Client: Which surface of the target does this binder cover?

Consultant: The target is a DUF433 domain-containing protein from Actinomycetota. The two helices of the 63-residue minibinder lie across a leucine-rich helical face and reach neighboring strands that carry arginines. All structures and outcomes here are computed, not measured, with each effect coming from a comparison of predicted interfaces.

Client: Here is the target sequence: MSTHSGSIQRSFRLSRRTADLLDEASDASGETRNALTDRLLGEAVRTDRHPLIRFRSSEDGRREPWLIGTRLRVRQVITTVRAHGGDIDIASEYLGTAPTNVRAAVDYVADFGDEIERDIERAHEIERREKERWERGRAALT

And here is the starting binder: MTEEEAQQTREFVVILQNYKVNLEEYIETLGPDDDEYAETEFTVVLTEVAIADLQANLDEFDS

A model of the two together, with the target as the first chain:
């Protein structure tokens, strides 16, 4: 029987080096060891399928997909493509990146769109909170 | 470890090996002062040791 969710439940003997590295990453990211391990394998699978995509930590420590060799997150590319009516060439020109990179982001969303919607929602919530914090600070100055 | 788990582990080793190669190629395009360099280097090391640990588990299963 194939694994329904694609996950594996198992015990591994880990070297001390691996355990130390996972502890370092867990402390930095706030993830449990199991979550970090699952994320590493998930990133590997996603990069294998989408070779122009790499994963980087955002300012809040969460990992999100980026276009290799650029400072563009997949969520930013998708937001821009949507803002330009789905026109890849216009979005490419606006973003200052090759159409191949924009197509790579669209291909990624075809497989992992739910994740990118969550990334977009997360980014919007952060911006909303920062705007409200700014507004409270400005109000205190009156 | 079951035979199904061992087969899934073999598949993960292949996927992680490809990921390591991709990360190693990417890190060559970064300067050591790039913000991303240290994070990518850490991920390469983590991937490398994870591969070794998974392979050791397979070696025990196969012995």
């Amino acid at each position: 029987m194939s694994t329904h969710s694609g996950s594996i439940q198992r015990s591994f003997r880990l070297s001390r080096r691996t355990a130390d590295l996972l502890d370092e990453a867990s402390d930095a990211s706030g993830e449990t060891r199991n979550a970090l391990t699952d994320r590493l394998l998930g990133e590997a699978v996603r990069t294998d399928r989408h070779p122009l995509i790499r994963f980087r930590s955002s300012e809040d420590g969460r990992r999100e997909p980026w276009l290799i060799g650029t400072r563009l997150r997949v969520r930013q590319v998708i937001t821009t493509v949507r803002a330009h009516g789905g026109d890849i060439d216009i979005a490419s020109e606006y973003l200052g990146t090759a159409p191949t990179n924009v197509r790579a982001a669209v291909d990624y969303v075809a497989d992992f769109g739910d994740e990118i919607e969550r990334d977009i929602e997360r980014a919007h919530e952060i911006e909303r909170r920062e705007k409200e914090r700014w507004e409270r600070g400005r109000a205190a100055l009156t | 470890m079951t035979e199904e788990e061992a087969q899934q582990t073999r598949e993960f080793v292949v996927i992680l090996q490809n990921y390591k190669v991709n990360l190693e190629e990417y890190i060559e395009t970064l300067g050591p002062d790039d913000d991303e360099y240290a994070e990518t280097e850490f991920t390469v090391v983590l991937t490398e040791v994870a591969i070794a640990d998974l392979q050791a588990n397979l070696d025990e299963f196969d012995s």

True or false: Tyr19Asp + Asn22Asp changes predicted binding very little.

Consultant: False; predicted binding deteriorates. In the binder's first helix, Tyr19 rests against target Leu40, Glu43, Ala44 and Thr47 and hydrogen-bonds to Glu43, while Asn22 only grazes target Thr47 and Arg54. The variant cannot be placed reliably. Carboxylates near target Glu43 and Asp48 may be repelled, though this round cannot separate the mutations. The start remains the parent sequence, meaning the best design so far, on which each round builds.

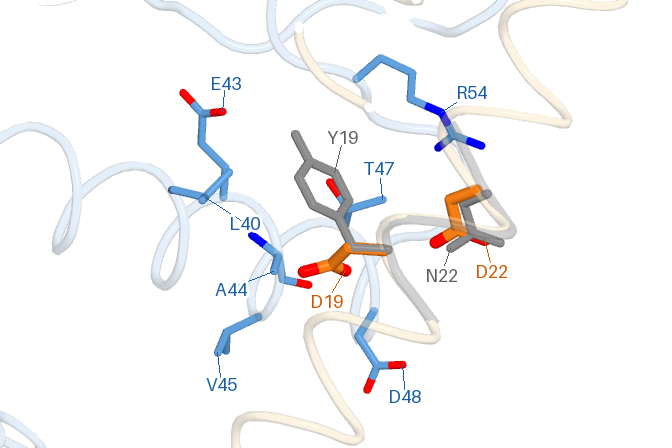
Tyr19Asp + Asn22Asp is laid onto the parent pose, with old side chains gray, new ones orange, and target residues, including Glu43, Thr47 and Asp48, blue. Each close-up shows one of several predicted models, with close polar atoms joined by dashes; the text goes by what most predictions agree on, which may be fewer bonds.

Client: Can you tell me whether Tyr19Gly + Asn22His improves or worsens binding?

Consultant: Neither; it looks neutral in the prediction. Gly19 keeps only a faint touch on target Ala44, but His22 leans on target Thr47 and hydrogen-bonds to Asp48. The binder shifts: its Ile15 and Val49 reach target Leu41 and Leu22 respectively, while its Leu46 leaves target Leu40. The new contacts may offset the missing tyrosine ring. Neither mutation is kept.

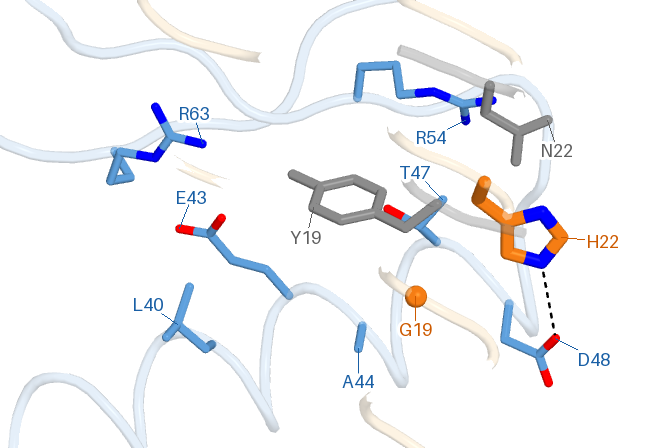
Tyr19Gly + Asn22His is shown with target Glu43, Ala44, Thr47 and Asp48.

Client: If the binder carried Phe12Gln + Tyr19Met, would its binding get stronger?

Consultant: No, it is predicted to weaken instead. In the parent sequence, Phe12 of the first helix lies against target Leu41. Methionine at 19 lacks tyrosine's ring and the hydroxyl suited to target Glu43, which could explain the decline, but there is no dependable pose and either mutation might be responsible. Both are dropped.

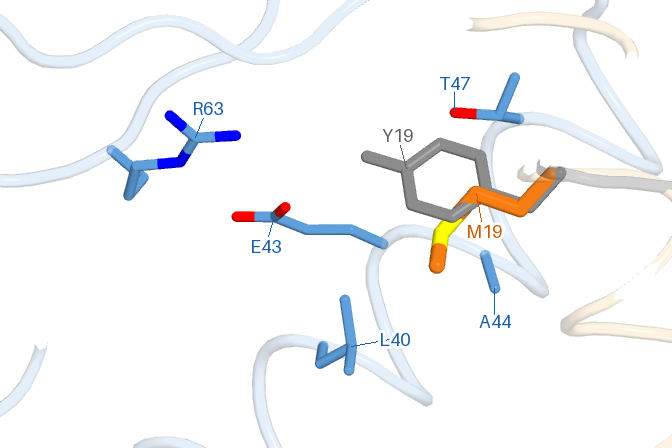
Tyr19Met is laid onto the parent pose near target Leu40, Glu43, Ala44 and Thr47.

Client: Tell me plainly whether Met1Trp helps or harms binding.

Consultant: Neither, really, as modelled. Met1, at the binder's loop-like tip, has no lasting contact with the target. Tryptophan hydrogen-bonds to the backbone of target Ser11 and lies against target Phe12. Those additions bring no clear benefit, perhaps because pinning down a mobile chain end has its own cost. Methionine stays.

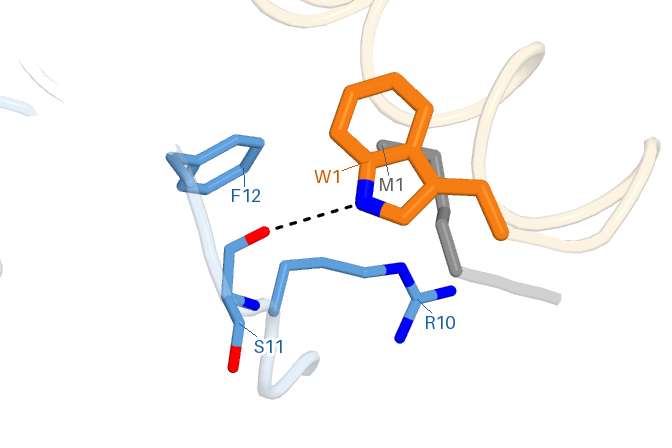
Met1Trp is shown with target Arg10, Ser11 and Phe12.

Client: What happens to binding when the binder carries Glu36Tyr + Leu54Phe?

Consultant: Binding is predicted to improve greatly. Both positions are in the second helix. Glu36 forms a salt bridge with target Arg56; tyrosine gives that up but lies against both Arg56 and Trp66. Leu54 touches target Phe12, whereas phenylalanine meets target Thr37 and Leu41. The pose shifts, and binder Val49 gains target Leu22. Broader aromatic packing or the new seating may be responsible, and neither mutation can take the credit alone. This becomes the parent sequence.

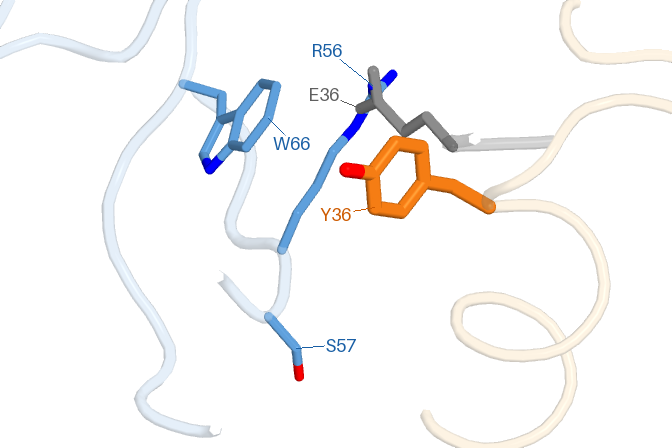
Glu36Tyr is shown with target Arg56, Ser57 and Trp66.

Client: Is the effect of Glu39His on affinity positive, negative, or null?

Consultant: Negative, and strongly so, in the prediction. Glu39, in the second helix, rests on target Arg56 and Ser57, hydrogen-bonds to the backbone and side chain of Ser57, and forms a salt bridge with Arg63. Histidine merely brushes Arg63. The binder moves, gaining some contacts through its Thr9 and Asn22 but losing others, including the hydrogen bond from its Tyr19 to target Glu43. A mostly neutral ring probably cannot replace a carboxylate among these hydrogen-bond donors and positive charges. Glu39 stays.

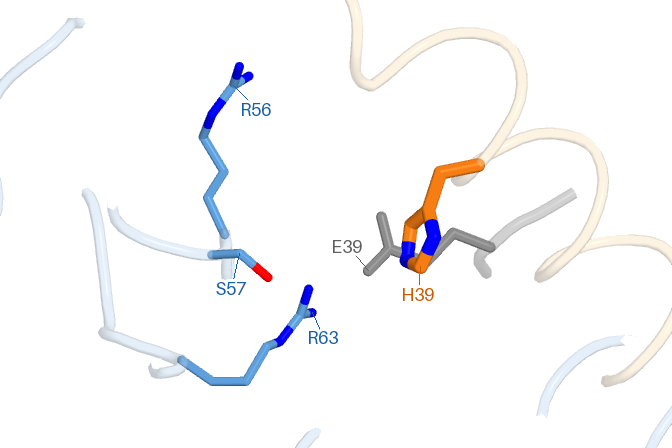
Glu39His is shown with target Arg56, Ser57 and Arg63.

Client: True or false: compared with the parent sequence, Phe12Asn changes binding very little.

Consultant: False; predicted binding improves. Binder residue 12 sits against target Leu41 whether it is phenylalanine or asparagine, so the contacts do not explain the gain. A large hydrophobic ring is apparently unnecessary here. Asn12 joins the parent sequence.

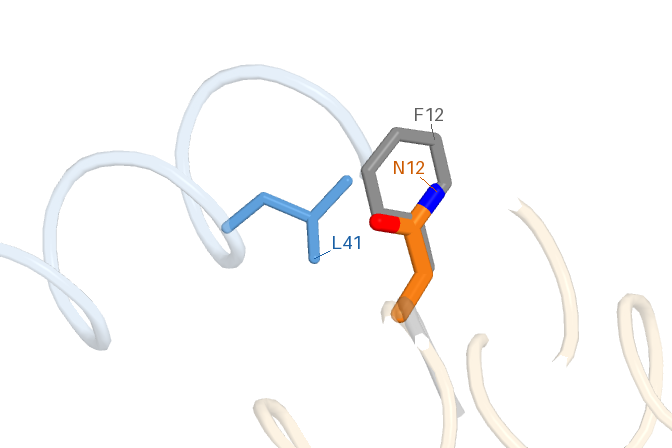
Phe12Asn is shown with target Leu41.

Client: Can you tell me whether Tyr19Leu + Tyr36Asp improves or worsens binding?

Consultant: It worsens predicted binding by a wide margin. In the parent sequence, Tyr19 hydrogen-bonds to target Glu43, while Tyr36 lies along target Arg56 and hydrogen-bonds to the backbone of Phe55. The variant has no trustworthy pose. Leucine cannot supply the bond to Glu43, a plausible cost, but the short, charged Asp36 may contribute too. Neither is carried forward.

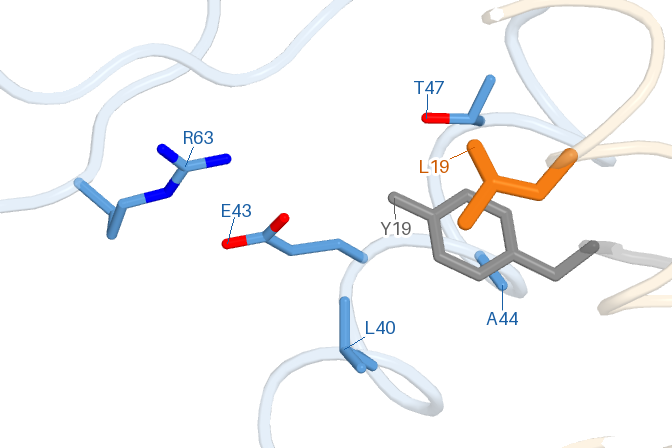
Tyr19Leu is shown with target Leu40, Glu43, Ala44 and Thr47.

Client: If the binder carried Asn22Ala + Tyr36Ala + Phe54Leu, would its binding get stronger?

Consultant: Yes, it is expected to get stronger. Binder position 22 has no persistent contact before or after. Ala36 still touches target Arg56 but loses the bond to Phe55, and Leu54 keeps target Thr37 but loses Leu41. The contacts therefore do not account for the gain. Alanine favors helices and may steady the binder, although no mutation is isolated here. All three enter the parent sequence.

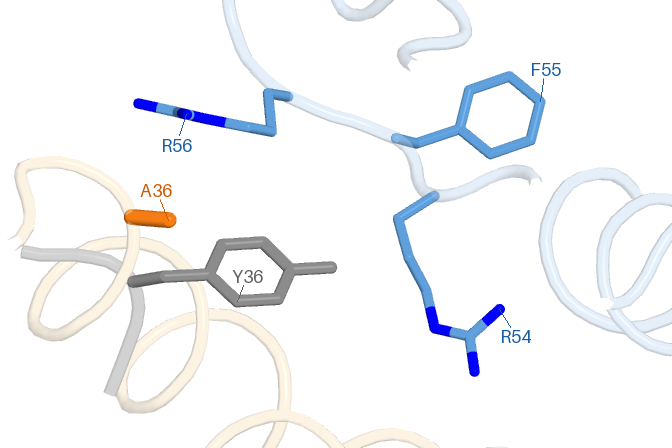
Tyr36Ala is shown with target Arg54, Phe55 and Arg56.

Client: Tell me plainly whether Tyr26Trp + Glu39Tyr helps or harms binding.

Consultant: It harms predicted binding severely. Tyr26, in the first helix, sits against target Arg54 and Ile68, where tryptophan may be too bulky. Tyrosine at 39 removes the charge that pairs with target Arg63, echoing the histidine round. With the variant's placement uncertain, both explanations are inferences. The parent sequence stands.

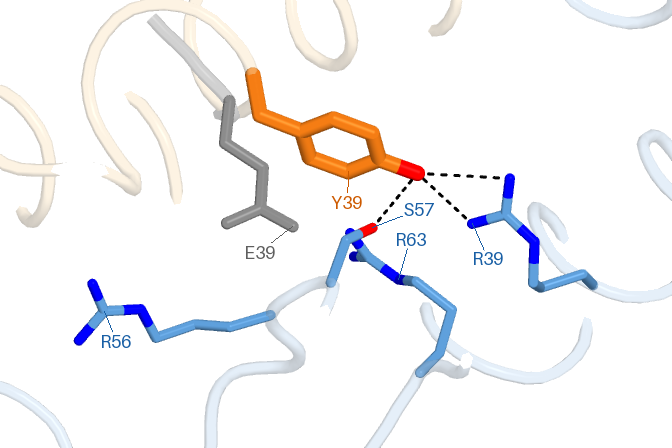
Glu39Tyr is shown with target Arg39, Arg56, Ser57 and Arg63.

Client: What happens to binding when the binder carries Leu16Asn + Asp35Leu + Val49Ala?

Consultant: Modelled binding deteriorates sharply. In the parent sequence, Leu16 of the first helix meets target Leu40 and Leu41, loop residue Asp35 forms a salt bridge with target Arg71, and Val49 of the second helix meets target Leu21 and Leu22. No convincing complex emerges for the variant. It probably loses hydrophobic packing on both helices as well as the charge pair, in unknown proportions. None is kept.

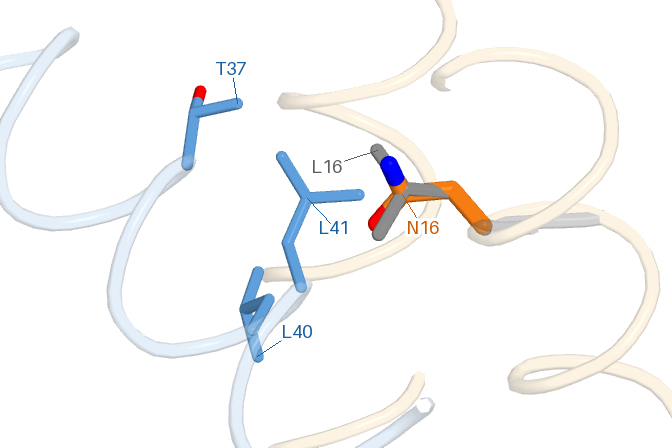
Leu16Asn is laid onto the parent pose near target Thr37, Leu40 and Leu41.

Client: Is the effect of Ile15Glu + Val49Leu on affinity positive, negative, or null?

Consultant: Negative, with a large predicted loss. Ile15, in the first helix, covers target Leu41, so glutamate would put a charge against a nonpolar side chain. Leucine at 49 stays hydrophobic but might crowd target Leu21 and Leu22. The variant has no reliable pose, and either mutation could be the cause. Both are set aside.

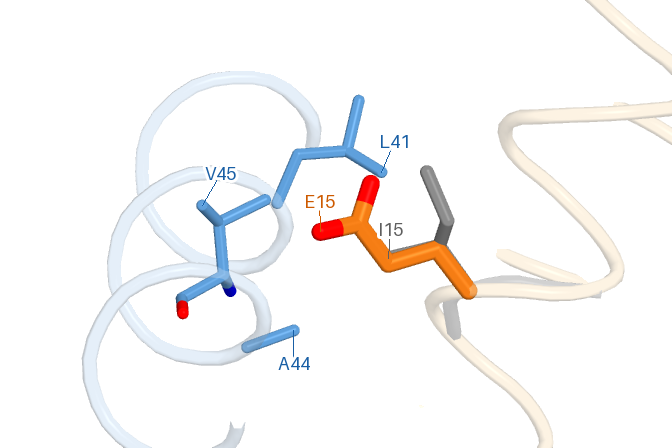
Ile15Glu is laid onto the parent pose near target Leu41, Ala44 and Val45.

Client: True or false: compared with the parent sequence, Tyr19Arg changes binding very little.

Consultant: False; computed binding deteriorates greatly. Tyr19 hydrogen-bonds to target Glu43 while covering Ala44 and Thr47. Arginine could in principle pair with Glu43, yet the binder finds no well-defined position. A flexible, charged chain seems a poor substitute for a flat ring over these small residues. Tyrosine stays.

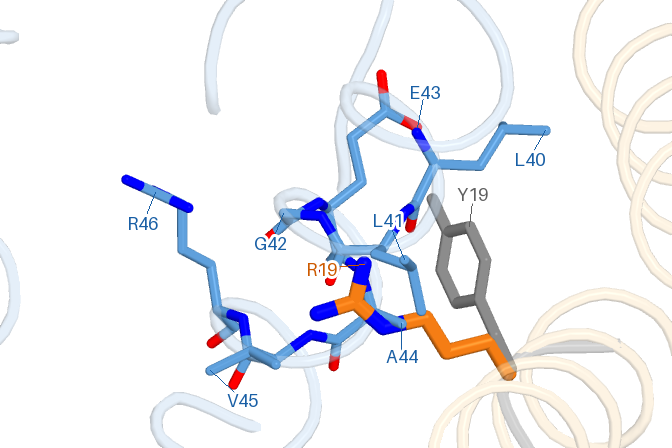
Tyr19Arg is laid onto the parent pose near target Leu40, Glu43, Ala44 and Arg46.

Client: Can you tell me whether Thr47Phe improves or worsens binding?

Consultant: It makes predicted binding much worse. The binder's Thr47, in the second helix, only skims target Leu40, and the phenylalanine variant cannot be placed with confidence. Light contact need not mean spare room: the ring may collide with the target or disturb the binder's own helices. Threonine is retained.

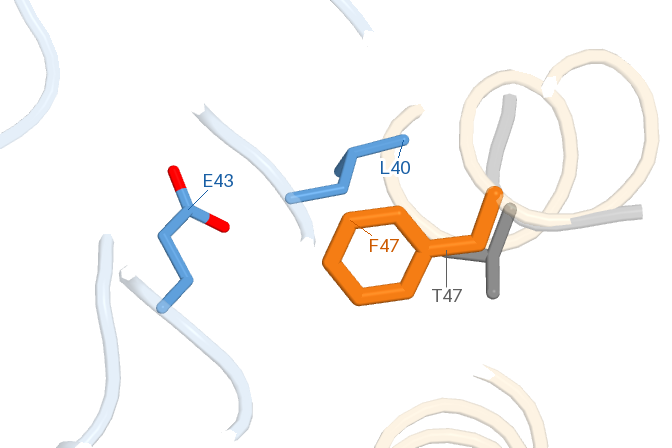
Thr47Phe is laid onto the parent pose near target Leu40 and Glu43.

Client: If the binder carried Leu16Thr, would its binding get stronger?

Consultant: No, it is predicted to weaken substantially. Leu16 nestles against target Leu40 and Leu41, and with threonine the pose becomes uncertain. A shorter, more polar side chain that is less at home in a helix probably cannot fill that space. This single mutation also suggests that Leu16Asn contributes to the loss in its round. Leucine stays.

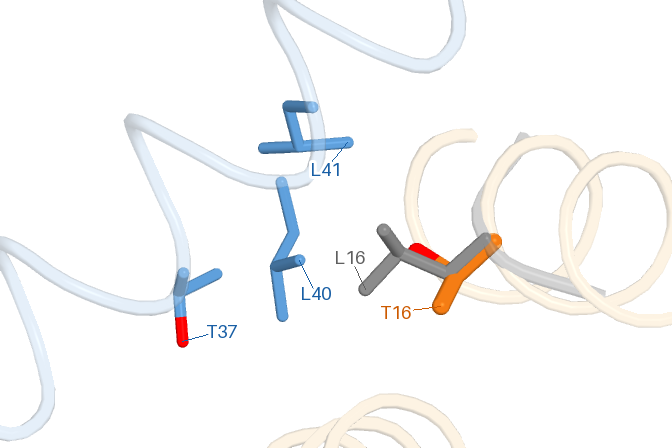
Leu16Thr is laid onto the parent pose near target Thr37, Leu40 and Leu41.

Client: Tell me plainly whether Asp35Phe + Glu39Met + Asp53Ala helps or harms binding.

Consultant: It harms modelled binding heavily. Binder Asp35, Glu39 and Asp53 form salt bridges with target Arg71, Arg63 and Arg33 respectively, and Asp53, in the second helix, also touches target Leu22. The variant has no credible pose. Removing these charges likely leaves the arginines without partners, though only position 39 has a single mutation to support its importance. The parent sequence is unchanged.

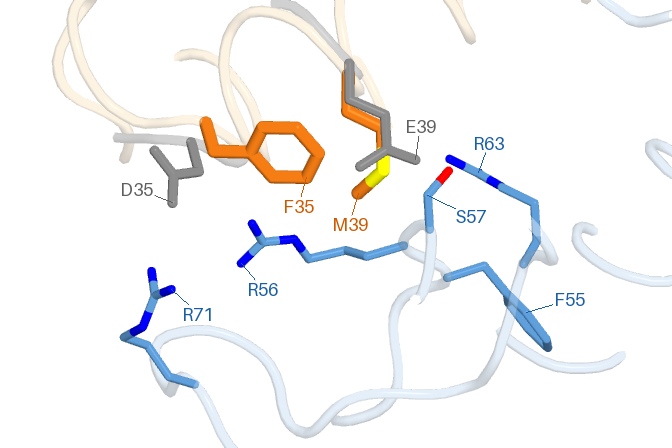
Glu39Met + Asp35Phe is laid onto the parent pose near target Arg56, Ser57, Arg63 and Arg71.

Client: Which design ranks best overall?

Consultant: The one carrying Phe12Asn + Asn22Ala + Glu36Ala relative to the start, with position 54 back at leucine. It is predicted to bind far better than the start, and its interface is modelled with confidence. Its sequence is: MTEEEAQQTRENVVILQNYKVALEEYIETLGPDDDAYAETEFTVVLTEVAIADLQANLDEFDS

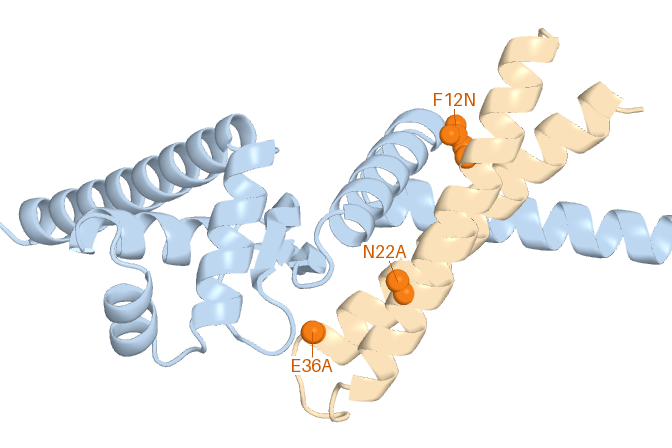
The whole final complex is shown with the target pale blue, the binder pale orange, and side chains that differ from the start as orange spheres.

Client: So what does this target want from a binder?

Consultant: The predictions favor a fitted hydrophobic face bordered by acids. The clearest preferences are binder Leu16 against target Leu40 and Leu41, and binder Glu39 at target Ser57 and Arg63. Binder Tyr19 is also favored beside target Glu43, although glycine is tolerated alongside His22 in the starting design.

With evidence only from combined mutations, the predictions also favor keeping binder Ile15 and Val49 on the target's leucines, Tyr26 against target Arg54 and Ile68, and Asp35 and Asp53 opposite target arginines. Binder positions 12, 22, 36 and 54 need no aromatic ring: asparagine, alanine, alanine and leucine serve in the best design. The predictions argue against removing the charge at 39, putting a small polar residue at 16, placing a charge at 19 or possibly 15, and adding a bulky ring at 47.